Nanobody substitutions against a Vibrio DUF3226 domain-containing protein

The target was a DUF3226 domain-containing protein from Vibrio: MNKLMLVEGKDEVGFFKEFLRKKNIEGIRIREVGGKDKIKSELKVVLQERGIEDLETLIVVQDADNSKASALQSLKATFSNLGLPVPDSDLEFRKNGKHPFKCGFYIMPGVDEQGMLEDLLLSSCTQETVKEEAIKYIERIEELSNERNDVKKPRNMAKAKLHAYLSGLEKHKPNIGLAVKASCFNLDSNKFDGLTTFLNDA

The starting nanobody, numbered sequentially rather than by an antibody scheme, was: QVQLQESGGGLVEAGGSLRLSCLGSGLISGLFFMGWFRQAPGKEREFVASINSKGDYINYADSVKGRFTISRDNAKNTVYLQMSSLKPEDTAVYYCAGLSDDNKWVWGQGTQVTVSS

Here is the predicted structure of the unmutated complex.
């Protein structure tokens, strides 16, 4: 495999493995970084690996979190610092004369200025009524936390909402990879069009 | 631990100039990437300008190219944003930011820039 995609954690590994399979996209190897704080050090490892001369494509996936603008600038800064090709935006590839491979970014959930993988998945749930009730449940906990001292809201609202959605389904799926495999999300949604085109061009 | 403090904001007439400063409390040379972002009321934070630790890699947002200049003085632990030909649409809170090797942003508190027409 001459194409490498770095992802943050296990949820991303599970999601992208099933996404690539369902979209019939082959030849992309997925590597877990273990946290966005390790992206730069892992890129240094990749650049030192035996066989780097055969690499065709390097992709880094990152959450927008609180600001897509700052996420994009962090990836651009890191790639520039390491002498890598620097895309101008996410969902595009760039080459330079220093390396045989092209580089690209994907910033989840894609078009939105904030969020993470769980927000992308919530936007594509196949069980709309279950999703609505899951969101209501978690948002009620947040409301109560503003009114009561004995209630604390979830630290990660998107993850809480997604897990509530999965818990409300007829058959429990313990992780995102299995949920994607079981079609708990509509991967034909236009929310995935940019990502699909980007990964087909890898 | 680096802390960033912006200064130099204020009220200025359109066409005028301001110079923003970002003073670090700690070694800003450990932040391999420094920059300025801005946020207008009701809008998302947007990128303005960036500069690497050596000062030889500089980027500007298209909306400020030719009008703004970023620079840094590592001996003074300071990053500057020279703003000229200011427009009302430049009105925003301006944030200094620095990026560490572990992909963590250090943010200043922000300084208000208001451009009157």
């Amino acid at each position: 495999m001459n194409k490498l995609m770095l992802v943050e954690g296990k949820d991303e590994v599970g999601f992208f493995k099933e996404f690539l399979r369902k979209k019939n996209i082959e030849g992309i190897r997925i590597r877990e970084v273990g946290g966005k704080d390790k992206i730069k050090s892992e890129l240094k490892v990749v650049l030192q690996e035996r066989g780097i001369e055969d690499l065709e494509t390097l992709i880094v996936v990152q959450d927008a979190d609180n600001s897509k603008a700052s996420a994009l600038q962090s990836l651009k800064a890191t790639f520039s610092n390491l002498g890598l090709p620097v895309p101008d935006s996410d969902l595009e590839f760039r080459k330079n004369g220093k390396h045989p491979f092209k580089c690209g970014f994907y910033i989840m959930p894609g078009v939105d200025e904030q969020g993470m993988l769980e927000d992308l998945l919530l936007s594509s749930c196949t069980q709309e009524t279950v999703k609505e009730e899951a969101i209501k449940y978690i948002e009620r906990i947040e409301e109560l936390s503003n009114e009561r001292n004995d209630v604390k809201k979830p630290r990660n609202m998107a993850k809480a909402k997604l897990h509530a959605y999965l818990s409300g389904l007829e058959k429990h799926k313990p992780n995102i990879g299995l949920a994607v495999k079981a079609s708990c999300f509509n991967l034909d949604s236009n929310k995935f069009d940019g990502l699909t085109t980007f990964l087909n061009d890898a | 631990q680096v802390q960033l403090q912006e200064s130099g904001g204020g009220l200025v007439e359109a066409g005028g100039s301001l110079r923003l400063s970002c003073l670090g409390s700690g070694l800003i040379s450990g932040l391999f990437f420094m920059g300025w972002f801005r946020q207008a009321p009701g809008k998302e934070r947007e990128f303005v300008a960036s500069i690497n630790s050596k000062g030889d890699y500089i980027n500007y947002a298209d909306s400020v190219k030719g009008r703004f200049t970023i620079s840094r003085d590592n001996a003074k632990n300071t990053v500057y944003l020279q703003m000229s030909s200011l427009k009302p649409e430049d009105t925003a809170v301006y944030y200094c930011a620095g990026l560490s090797d572990d992909n963590k942003w250090v943010w200043g508190q922000g300084t208000q820039v208001t451009v009157s027409s």

Every structure and binding outcome described here came from computation, and none from experiment.

Trial 1. Against the target, the L99P/D101V/D102L variant was predicted to perform far worse than the starting design, which served as the first baseline. In the binder's original CDR3, L99 rested on target S74, D101 formed a salt bridge with target K40, and D102 lay against target D37. The variant could not be placed reliably on the target. Valine cannot keep a salt bridge and proline restricts the backbone, so either could have hurt, but their effects were not separated.

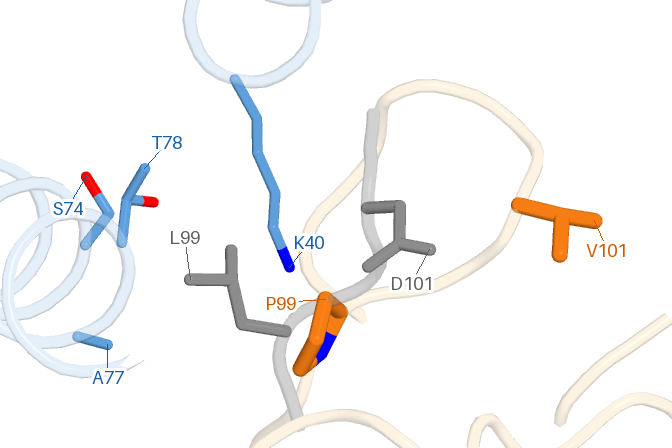
L99P and D101V laid onto the earlier pose near target K40, S74, A77 and T78, with old side chains gray, new ones orange and target residues blue. Dashes in these pictures mark polar contacts in a single prediction; the text follows the consensus of the predictions, so the two can differ.

Trial 2. The S100D variant was modelled as binding far less strongly than the baseline. S100, in the binder's CDR3, had no steady contact with the target, yet with aspartate there the model found no convincing binding mode. The contacts did not explain this. One possibility was that another negative charge beside binder D101 and D102 disturbed the loop.

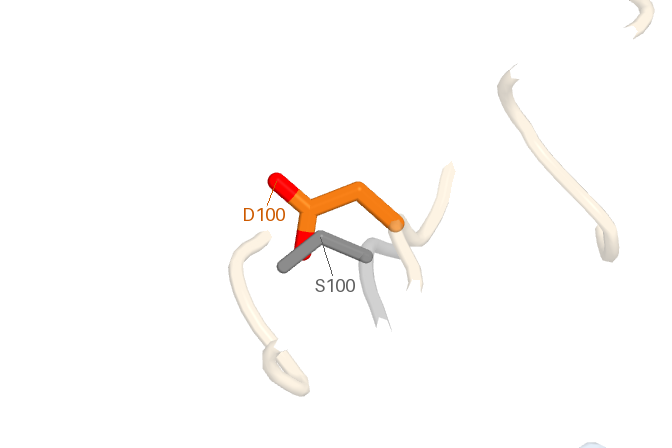
S100D in the binder, with no target residue close enough to be drawn.

Trial 3. With F32D/F33L/N103T included, the binder was expected to underperform the baseline by a wide margin. In CDR1, F32 had covered target A77, T78 and N81, while F33 leaned on target A77. In CDR3, N103 had hydrogen bonded to the target's K36 backbone, Q62 and S74. No dependable complex emerged for the variant. Losing the aromatic rings and shortening the polar side chain were both plausible causes.

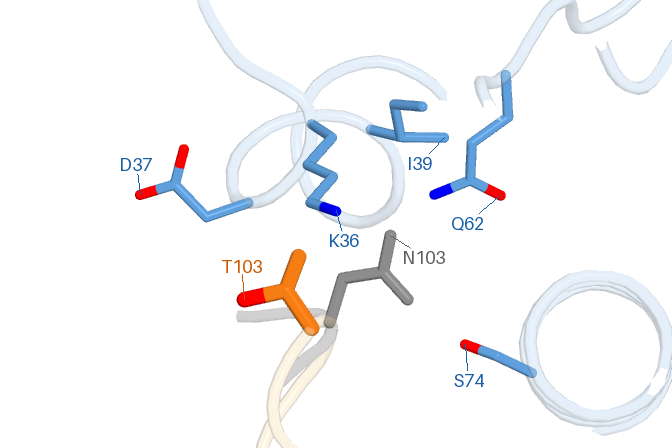
N103T beside target K36, D37, I39, Q62 and S74.

Trial 4. The N103F variant performed far worse than the baseline in the prediction, and its position on the target was uncertain. Asparagine's amide can both donate and accept hydrogen bonds, which suited the site formed by the target's K36 backbone, Q62 and S74. A phenyl ring is bulkier and cannot replace those bonds, so this single substitution suggested that the site needed a compact polar group.

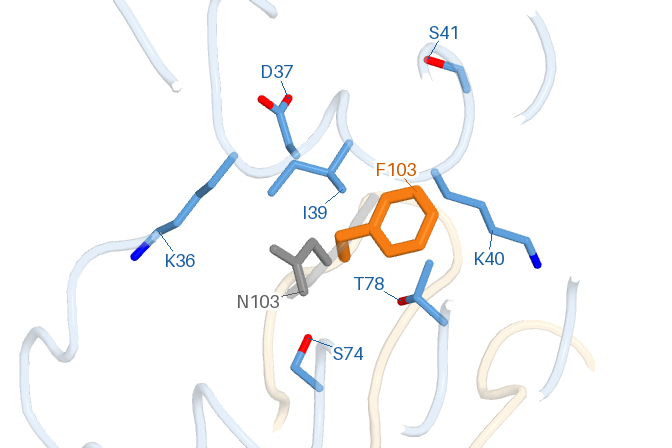
N103F among target K36, D37, I39, K40, S41, S74 and T78.

Trial 5. The F33Y variant was predicted to bind more strongly than the baseline. Tyrosine kept this CDR1 position's packing against target A77 and added a hydrogen bond to target Q73. The likely benefit was that its hydroxyl reached a polar partner without sacrificing the ring's contact. F33Y was carried forward into the new baseline.

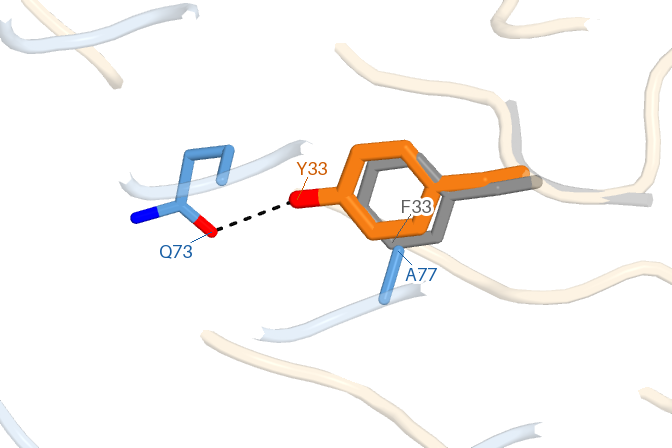
F33Y next to target Q73 and A77.

Trial 6. With Y33M/L99T/D102F, the binder was expected to fall far short of the baseline. These substitutions removed the CDR1 tyrosine that engaged target Q73 and A77, shortened the CDR3 leucine on target S74, and put a large hydrophobic ring at the position facing target D37. The variant had no trustworthy placement, and no single substitution could be blamed.

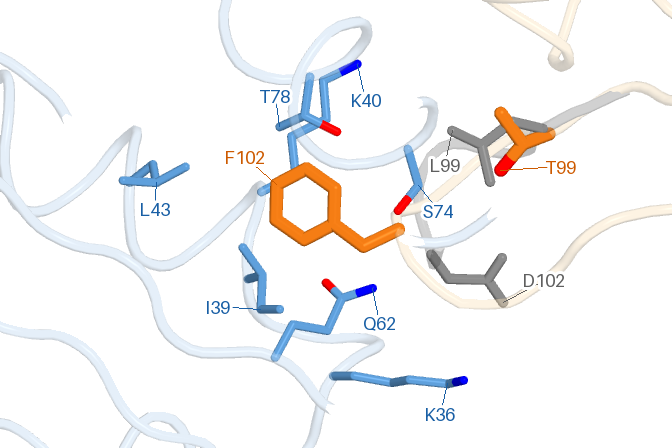
D102F and L99T laid onto the earlier pose, with target K36, I39, K40, L43, Q62, S74 and T78.

Trial 7. Against the target, L99V was computed to perform far worse than the baseline. The CDR3 leucine had sat against target S74, whereas the valine variant yielded no well-defined complex. Both side chains are hydrophobic, but valine is shorter and branches closer to the backbone. Reach or shape therefore seemed to matter here, beyond simply being nonpolar.

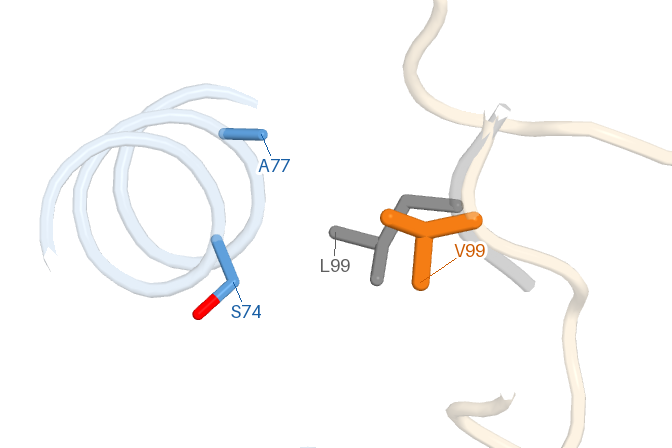
L99V laid onto the earlier pose near target S74 and A77.

Trial 8. For N103D, predicted binding was far weaker than the baseline's. In that baseline, binder N103 hydrogen bonded to the target's K36 backbone and Q62, while the variant could not be positioned with confidence. Aspartate has nearly the same shape as asparagine, but it is charged and its side chain lacks a hydrogen bond donor. Together with N103F, this pointed to a need for the neutral amide.

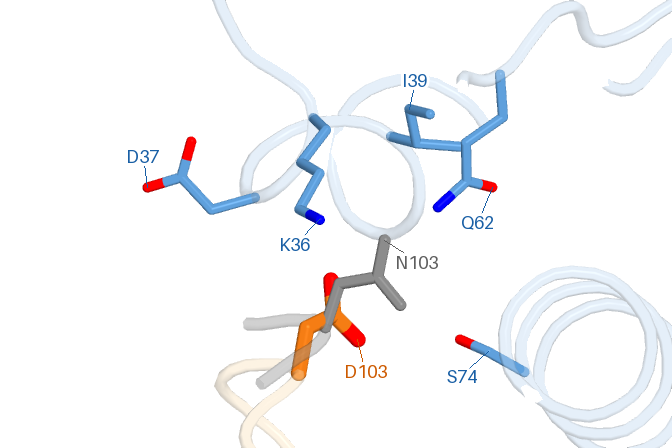
N103D beside target K36, D37, I39, Q62 and S74.

Trial 9. A binder carrying F32S/Y57L/D102R was expected to trail the baseline badly. Serine stripped away the CDR1 ring that lay across target A77, T78 and N81, leucine replaced the CDR2 tyrosine on target S80, and arginine reversed the CDR3 charge near target D37. No reliable arrangement was found. Lost aromatic packing was a reasonable suspect, and any benefit from arginine could have been hidden.

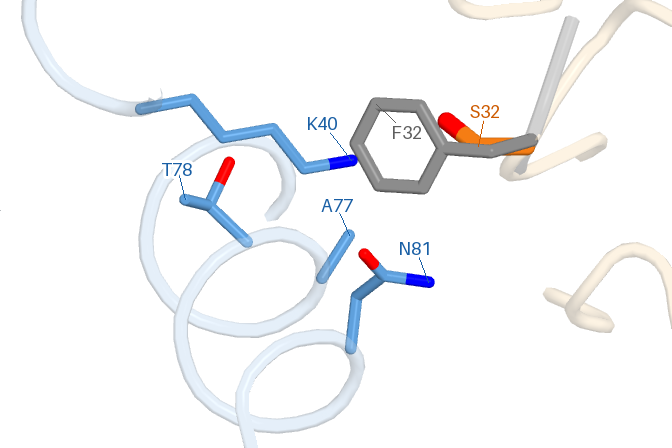
F32S laid onto the earlier pose near target K40, A77, T78 and N81.

Trial 10. The F32Q/Y57D/W105V variant fared far worse than the baseline in the model. The binder's CDR3 tryptophan had spread over target S70, Q73 and S74, a surface too broad for valine to cover. The other substitutions took the rings off the target's A77, T78 and N81 patch and off its S80. The binding mode became uncertain, probably because so much packing surface disappeared at once.

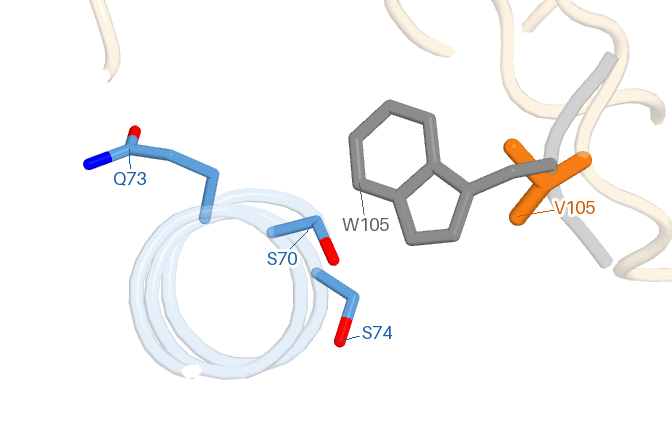
W105V laid onto the earlier pose against target S70, Q73 and S74.

Trial 11. The Y57F variant was predicted to bind about as strongly as the baseline. The CDR2 tyrosine had contacted target S80, and phenylalanine kept that contact while also reaching target K76 and V86. The hydroxyl thus appeared dispensable, but the wider contact brought no clear gain. The baseline kept Y57.

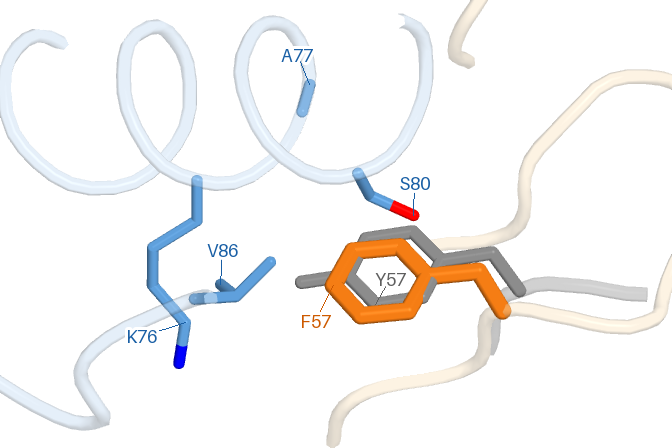
Y57F with target K76, A77, S80 and V86.

Trial 12. With D102K included, the binder was expected to outbind the baseline. This CDR3 position lay against target D37 both before and after, and neighboring binder D101 gained packing against target K40. Replacing a negative charge with a positive one plausibly relieved repulsion from target D37, although no salt bridge to it was modelled. D102K joined F33Y in the baseline.

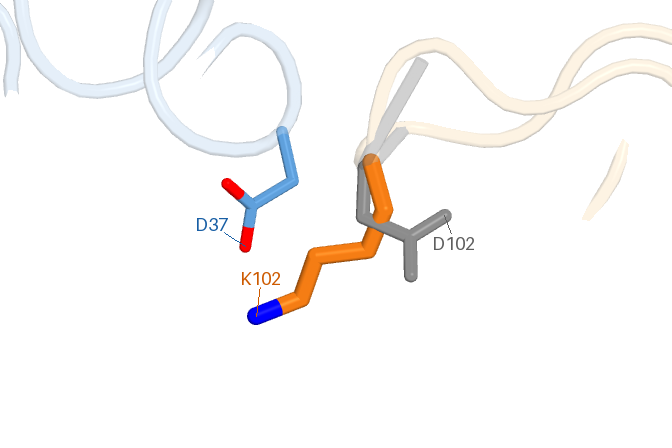
D102K next to target D37.

Trial 13. On this updated background, S100D was predicted to perform far worse than the baseline. Neither serine nor aspartate held a consistent contact with the target, so the interface offered no direct explanation. Since binder D102 was now gone, repulsion from that residue could not account for both S100D results. An effect on CDR3 conformation remained possible.

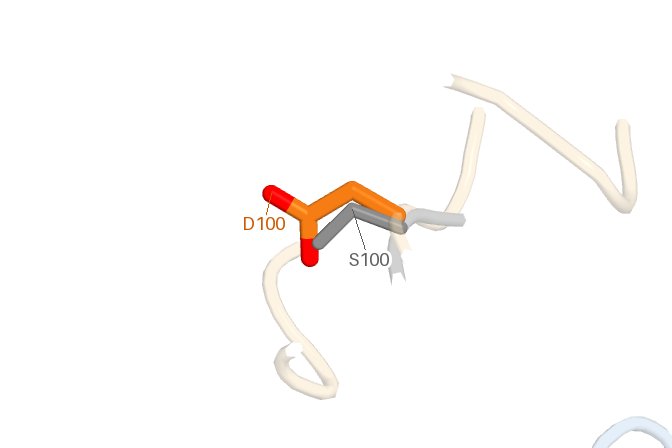
S100D, with no target residue near enough to appear.

Trial 14. The Y33F/S50G/S53D variant was computed to bind more strongly than the baseline. Returning to F33 in CDR1 preserved packing on target A77 but gave up the hydrogen bond to target Q73, which now bonded to binder N59 instead. In CDR2, S50 had only grazed target Q73, and G50 made no lasting contact. Neither did binder position 53, before or after. Glycine may have given N59 room to engage, but no variant isolated that effect. All three substitutions were carried forward.

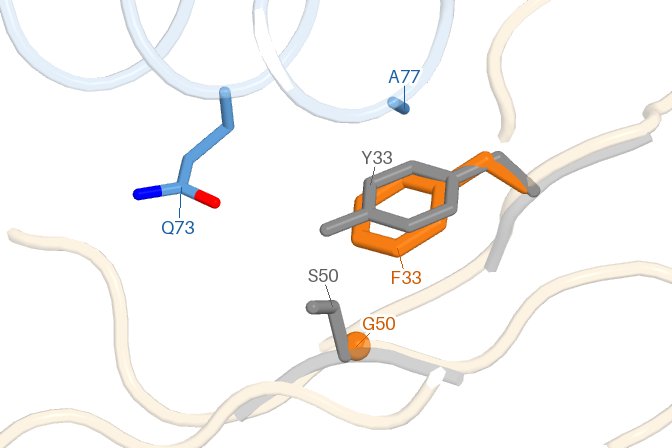
Y33F and S50G near target Q73 and A77.

Trial 15. With Y57Q/K102R/N103D, the binder was expected to lag far behind the baseline. Some contacts looked attractive: binder Q57 hydrogen bonded to target S80 where tyrosine had packed, and R102 formed a salt bridge with target D37 where lysine had only brushed target K36 and D37. Binder D103 kept hydrogen bonds to target Q62 and S74, but merely rested against target K36 without bonding to its backbone. The bond from binder N59 to target Q73 also vanished. The missing donor at position 103 was a likely contributor, consistent with trial 8, and the baseline stayed unchanged.

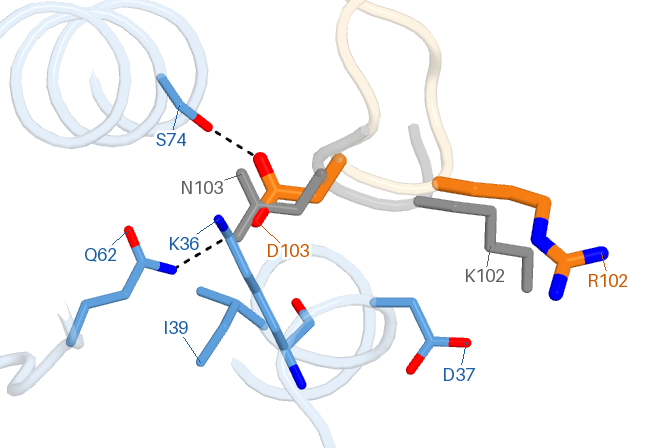
N103D and K102R with target K36, D37, I39, Q62 and S74.

The best design overall came from trial 14 and was predicted to bind far better than the start. Because F33Y had been reversed, its net substitutions were S50G/S53D/D102K.

Final sequence: QVQLQESGGGLVEAGGSLRLSCLGSGLISGLFFMGWFRQAPGKEREFVAGINDKGDYINYADSVKGRFTISRDNAKNTVYLQMSSLKPEDTAVYYCAGLSDKNKWVWGQGTQVTVSS

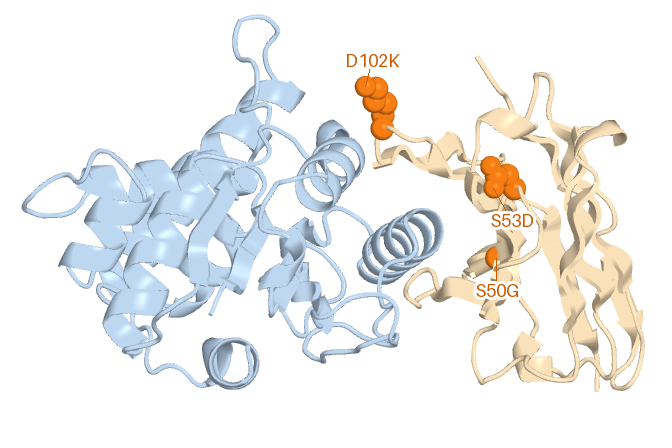
The whole final complex, with the target pale blue, the binder pale orange and side chains that differ from the start as orange spheres.

The predictions favored a binder that laid aromatic side chains along the target's helical surface. Binder F32 covered target A77, T78 and N81, F33 sat on target A77, and W105 spanned target S70, Q73 and S74 while hydrogen bonding to the S70 backbone. Binder position 57 accepted tyrosine or phenylalanine against target S80, and position 99 preferred leucine to valine against target S74. The framework took part too, although it was never varied: F37, F47 and W107 met the target's A69, S70 and Q73 patch, and E44 engaged target E113 and Q114.

Among polar contacts, the predictions favored the amide of binder N103 at the target's K36 backbone, Q62 and S74, and lysine over aspartate at binder position 102 near target D37. A hydrogen bond to target Q73, from binder Y33 or N59, accompanied predicted gains, the latter with G50 and D53 present. The best design also retained the salt bridge from binder D101 to target K40. The predictions argued most directly against S100D, L99V, N103F and N103D, and also disfavored the combinations that removed several aromatic rings together.